User: The target is carbonic anhydrase from a Patescibacteria bacterium.

Target sequence: MTTYTCEYCERKKAEALAIFCMDYRFHDALHDYIKNTLGIKHYDRVAVAGAGKSLLETHHHPDYIVLKKQIDLSAKLHDIQKVIIVHHTDCGAYGGVKAFEDTEHEKTKHLHDMNNIAKVIQEEILPGIEIIQVFLNLNVEGNNKKIRAEVISK

Starting minibinder: NKKIQEALEEIEKLVKKDFDKGAEKFIKLLSELAKDPKIFYKDDRNFADNLRKELEEVVKKAKEEGDYEEALDLVLDMLKAARRQFN

A model of the two together, with the target as the first chain:
């Protein structure tokens, strides 16, 4: 029988909370980007369909309540300094790419929503917290499709 | 969109003065937005339709129970969400 072991982190603080979609296609790229490009080694993770979209619901909506609770707990228990909002192309919660006239319109809708989600977090949940907005797109070079992560705005 | 924001502002003022008339006007607006082809994104039209259904339930419960304080809070919350969605 083979046993797996690895290092255990004793820290009780996280640098950030990442809110991203449950869509498995983007998970490895996102983790690599957050760790190696953004330089954020320790972060809490919330993976839900549509990522931050639930925060655009009413405050009594179950999806809003659940996501807000995770944000509150991440801040209270782990003293996060940042929230990373991550949306991606071809998101099922938005109807996928086919729900849009083209990929530029799809990106525009996601960016608009992420800006509103950031405002909800900064103004109503964690006043003044730093927000990093990331959009995960596809970069096509010849026959090769690769995930392109883009920081949209702070 | 400015027209939508202005309608939402008018509805907010009205619902604070006359809950039933404000809620009726809000339901009508959301019904129109849910079917309006000028609302380009399907996600925005779906939001309006879902909010309309929720609003109708809130109004029905308020009339049945006579508790307009909680209903007003919920409707104001819905107006805030709509202002964000159609910003």
């Amino acid at each position: 029988m083979t046993t797996y072991t690895c290092e255990y982190c004793e820290r009780k603080k996280a640098e950030a909370l990442a809110i991203f979609c449950m869509d498995y296609r983007f998970h490895d790229a996102l983790h690599d980007y957050i760790k190696n490009t953004l330089g954020i080694k320790h972060y809490d993770r919330v993976a839900v369909a549509g990522a931050g979209k639930s925060l655009l619901e009413t405050h009594h909506h179950p999806d809003y309540i659940v996501l807000k609770k995770q944000i509150d707990l991440s801040a209270k228990l782990h003293d996060i300094q940042k929230v990373i909002i991550v949306h991606h192309t071809d998101c099922g919660a938005y109807g996928g790419v086919k729900a849009f006239e083209d990929t530029e319109h799809e990106k525009t809708k996601h960016l608009h929503d992420m800006n509103n989600i950031a405002k909800v977090i900064q103004e109503e949940i964690l006043p003044g917290i730093e927000i990093i907005q990331v959009f995960l797109n596809l970069n096509v070079e010849g026959n090769n499709k690769k995930i392109r992560a883009e920081v949209i705005s702070k | 969109n400015k027209k939508i924001q202005e309608a939402l502002e008018e509805i907010e003022k009205l619902v604070k003065k006359d809950f039933d008339k404000g809620a009726e006007k809000f339901i009508k607006l959301l019904s129109e937005l849910a079917k309006d082809p000028k609302i380009f994104y399907k996600d925005d039209r779906n939001f309006a339709d879902n909010l309309r259904k929720e609003l109708e339930e809130v109004v029905k419960k308020a009339k049945e129970e006579g508790d307009y304080e909680e209903a007003l809070d919920l409707v104001l919350d819905m107006l805030k969400a709509a202002r964000r969605q159609f910003n």

Model: All structures and binding effects here are computed, with nothing measured experimentally.

User: The first trial is L51->A, in binder helix 3, where leucine grazes the target's T58. Is the variant predicted to be a weaker or stronger partner?

Model: Much weaker, it appears. Alanine makes no lasting target contact, and the binder's D77 and M78 lose interactions with the target's H60. Leucine may support the helices facing that loop, so the starting design stays.

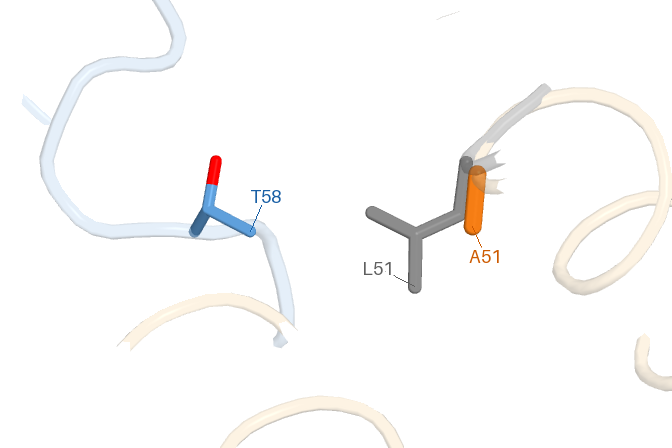
L51->A near target T58, with the old side chain gray, the new one orange and target residues blue. These views use one predicted model apiece and draw its polar contacts as dashes; the description keeps to bonds found in a majority of the models.

User: In a binder loop, F40 rests against target H105, while Y41 contacts F100, H105 and K109 and hydrogen-bonds to H105's backbone. Do F40->H and Y41->T compromise predicted recognition?

Model: No, it is essentially unaffected, and neither swap is kept. Both positions let go of H105, but threonine still meets F100 and K109, and binder D43 gains contact with target Y94. The H105 contacts seem dispensable.

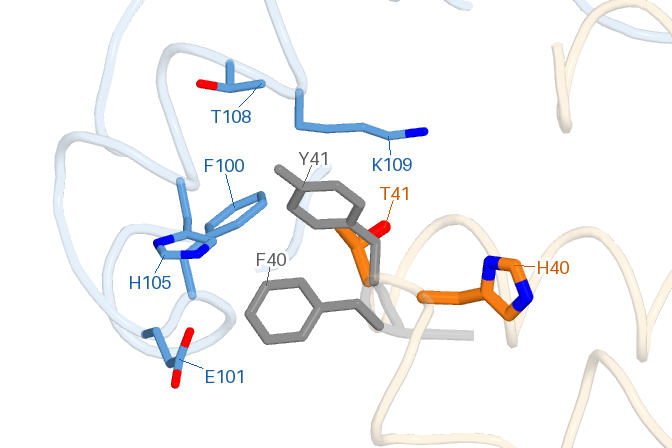
Y41->T and F40->H beside target F100, H105 and K109.

User: Next, Y41->V comes with R84->S. In binder helix 4, R84 lies against target L56 and V120, makes a backbone hydrogen bond with N116 and salt-bridges E124. How is the computed favourability of binding affected?

Model: It goes down, so both are dropped. Valine retains F100 and K109, but serine keeps only the backbone bond. Since similarly sized threonine was tolerated at 41, losing arginine's reach and charge is the likelier cause, though neither swap is isolated.

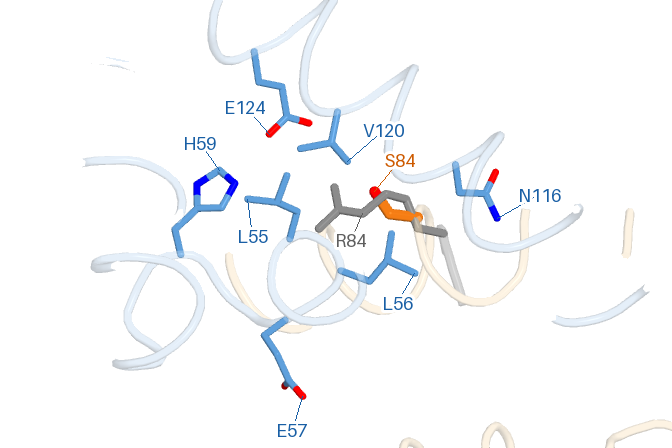
R84->S near target L56, N116, V120 and E124.

User: Binder A81, in helix 4, sits against target T58. Categorise A81->V by its predicted effect on affinity.

Model: Affinity-enhancing, making this the best design so far. Valine stays against T58, and binder R84 gains a hydrogen bond to target L56's backbone, although binder E54 and D77 lose theirs to H60. A slightly larger nonpolar group probably fits this loop more snugly.

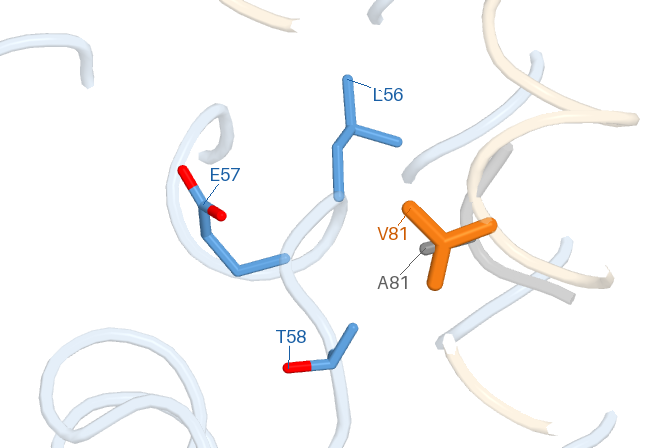
A81->V beside target L56, E57 and T58.

User: Binder F47, in helix 3, brushes target L56, while R84 now touches L56 and N116 and bonds to L56's backbone. Do F47->I and R84->Y make a better or worse binder in the model?

Model: A far worse one, and both are discarded. Isoleucine just reaches target K53. Tyrosine contacts L56, N116 and V120 and hydrogen-bonds to E124, but loses the L56 backbone bond. These contacts hardly explain the drop; losing arginine's charge or phenylalanine's support within the binder might.

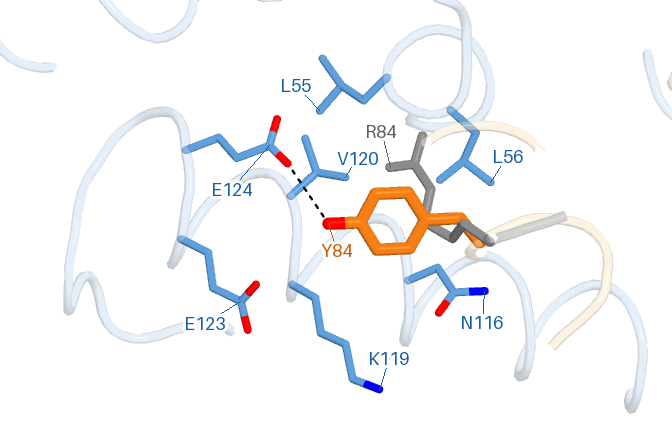
R84->Y among target L56, N116, V120 and E124.

User: With binder F40 against target E101 and H105, and R84 against L56 and N116, is the F40->M, R84->D variant a weaker or stronger predicted partner?

Model: Weaker, it appears, so the A81->V design stands. Methionine keeps only H105, and aspartate only a backbone bond with N116. A short acid plausibly suits nonpolar L56 and nearby acidic E124 poorly, but the swap at 40 may contribute.

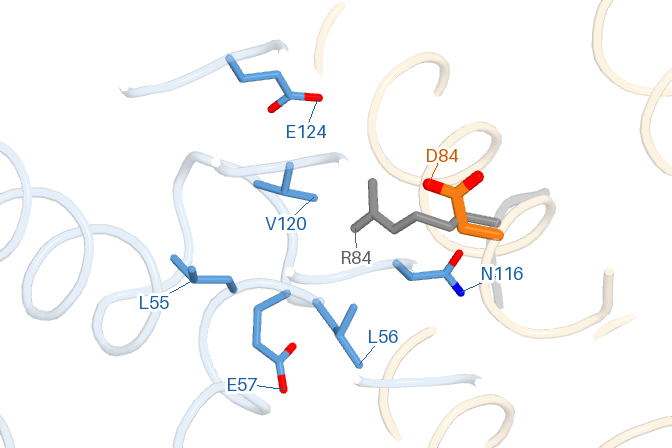
R84->D near target L56, N116 and E124.

User: Binder D43, in helix 3, salt-bridges target K53 and K109, touches Y94 and lies near the like-charged D113. Does D43->W compromise recognition in the model?

Model: Yes, severely, and it is rejected. The binder can no longer be placed reliably, so new contacts cannot be read. Tryptophan's large ring system probably has no room between the lysines.

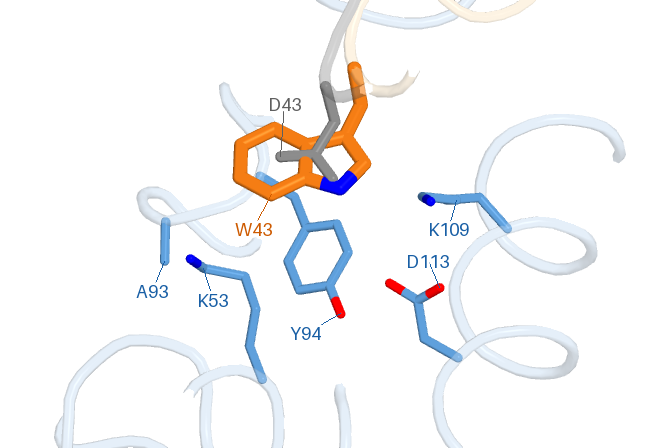
D43->W by target K53, Y94, K109 and D113.

User: Binder M78, in helix 4, now leans on target T58. What does M78->A do to the computed favourability of binding?

Model: It goes up, and M78->A joins A81->V in the best design so far. Alanine only skims T58, while binder E54 gains a hydrogen bond to it. Binder R84 picks up target V120 and gives up its L56 backbone bond. Removing bulk may let the loop settle more comfortably.

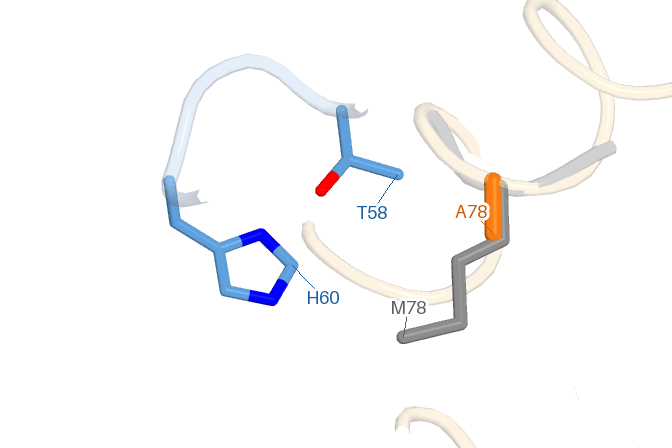
M78->A beside target T58 and H60.

User: Binder V81 also contacts target T58. Is V81->L expected to enhance affinity, reduce it or be neutral?

Model: It is expected to reduce it sharply, so valine stays. No dependable binding arrangement emerges. With valine ahead of both alanine and leucine, the space by T58 seems to take a compact branched group and nothing longer.

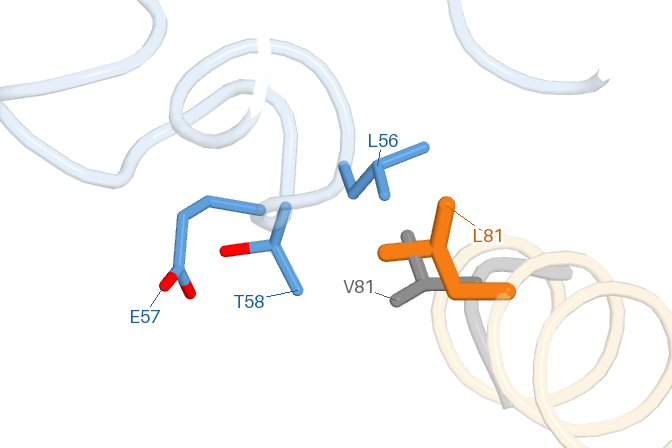
V81->L next to target L56, E57 and T58.

User: Binder D77, in helix 4, touches target T58 and H59 and hydrogen-bonds to H59's backbone. Does D77->A give a better or worse predicted binder?

Model: A worse one, so aspartate remains. Alanine makes only glancing contact with either residue, and binder E54 loses its bond to T58. The carboxylate probably anchors this loop through its backbone, which a methyl group cannot do.

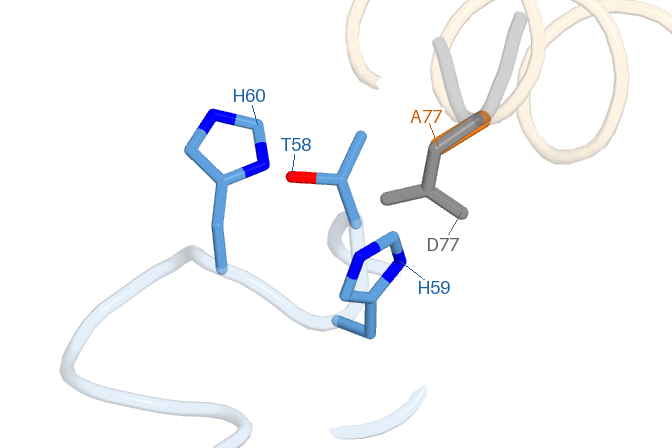
D77->A facing target T58, H59 and H60.

User: Binder F40 lies against target H105, and D43 bridges K53 and K109. Do F40->Y and D43->E yield a weaker or stronger partner in the model?

Model: Weaker, it appears, and neither is carried forward. Tyrosine keeps H105 and adds a hydrogen bond to target E101. Glutamate touches both lysines but salt-bridges only K53, and loses Y94. Its extra length may fit poorly, though either swap could be responsible.

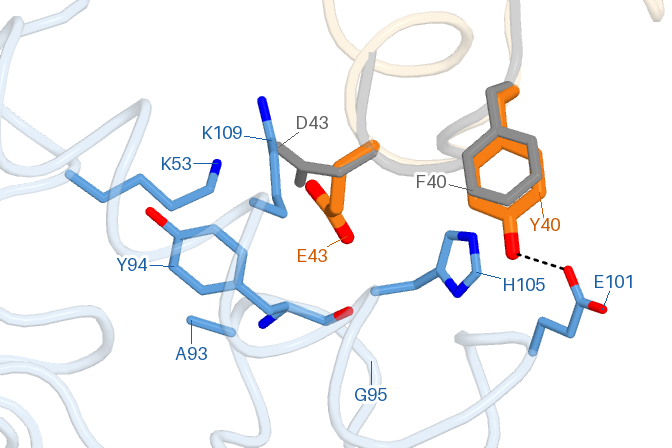
D43->E and F40->Y near target K53, E101, H105 and K109.

User: In binder helix 4, D73 has no consistent target contact and L74 rests on target H60. Do D73->E and L74->H compromise predicted recognition?

Model: No, recognition improves, and both enter the best design so far. Glutamate hydrogen-bonds to H60, histidine keeps the contact with it, and binder V81 also reaches target E57. A longer acid and a polar ring plausibly suit that histidine, but their contributions cannot be separated.

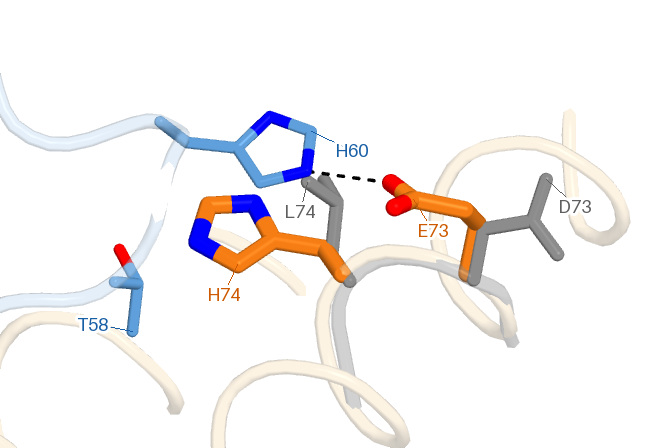
L74->H and D73->E beside target T58 and H60.

User: Binder K80, in helix 4, salt-bridges target E124. How does K80->R affect the computed favourability of binding?

Model: It is about unchanged, so lysine stays. Arginine retains the bridge and touches and hydrogen-bonds to target H59, while binder V81 loses E57. The added contacts apparently bring no net benefit.

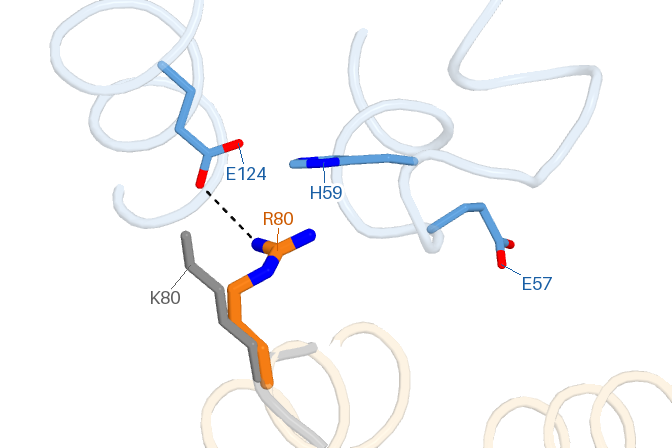
K80->R near target E57, H59 and E124.

User: Back at binder D43, between target K53 and K109, how would you categorise the predicted affinity effect of D43->G?

Model: Affinity-neutral, and it is not adopted. Glycine makes no stable contact, and the binder's F40 and Y41 leave target H105, but Y41 now touches Y94 and bonds to its backbone. That shift, and relief of repulsion from target D113, may offset the lost salt bridges. Avoiding bulk seems to matter more here than keeping charge.

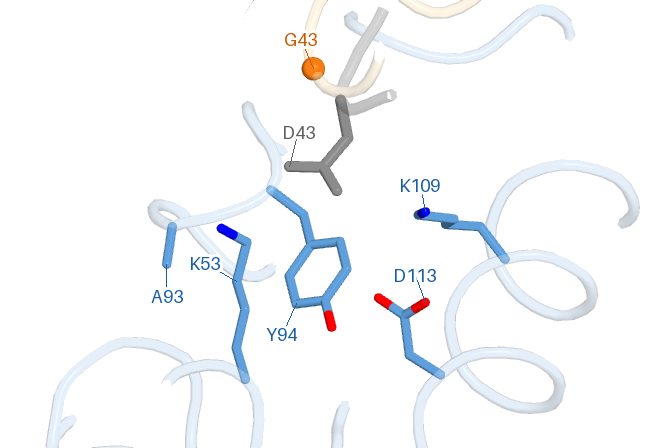
D43->G near target K53, Y94, K109 and D113.

User: Now D43->E is paired with D77->K, replacing the binder aspartates that engage the target's lysines and H59's backbone, respectively. Is the modelled binder better or worse?

Model: Far worse, so both aspartates stay. Glutamate touches K53, Y94 and K109 but bridges only K53. Lysine touches H59 and salt-bridges target E124, yet loses T58 and the backbone bond, while binder E73's bond to H60 disappears. Losing the loop anchor fits the D77->A result, although D43->E may share the cost.

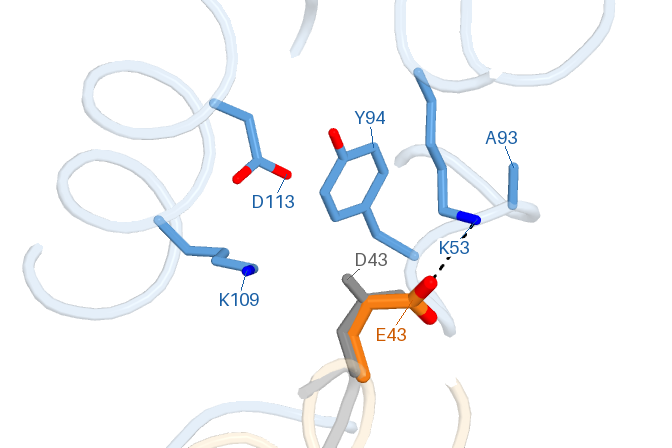
D43->E beside target K53, Y94 and K109.

User: K80->E reverses the binder charge that pairs with target E124. Is this a weaker or stronger predicted partner?

Model: Apparently neither, so the best design so far is unchanged. Glutamate has no persistent target contact. With arginine also neutral, this salt bridge probably contributes little.

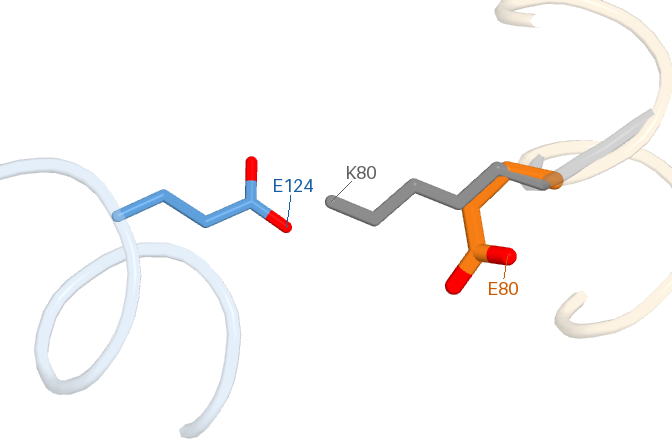
K80->E near target E124.

User: Which design is best overall, and what does this target want?

Model: The best carries A81->V, M78->A, D73->E and L74->H. It is predicted to bind far better than the start, with a confidently modelled interface.

Final sequence: NKKIQEALEEIEKLVKKDFDKGAEKFIKLLSELAKDPKIFYKDDRNFADNLRKELEEVVKKAKEEGDYEEALEHVLDALKVARRQFN

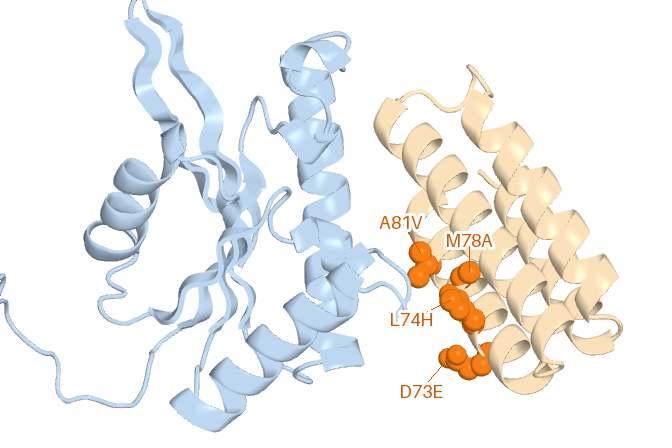
The whole final complex, with the target pale blue, the binder pale orange and side chains that differ from the start as orange spheres.

The predictions favor a close fit between binder helix 4 and the target's E57 to H60 loop. That means valine at 81 and small alanine at 78 beside T58, aspartate at 77 for H59's backbone, and glutamate at 73 together with histidine at 74 for H60. They also favor keeping binder L51, probably as structural support, and R84 along target L56, N116 and V120, although R84 was only ever replaced alongside another swap.

The binder's 40 to 44 stretch, facing target F100, H105, K53 and K109, looks more forgiving. Smaller polar residues are tolerated together at 40 and 41, and aspartate or glycine serves at 43. Either charge is acceptable at 80. The predictions argue against bulk at 43, anything longer than valine at 81, and alanine at 51 or 77, and they show that an extra hydrogen bond or salt bridge need not improve a design.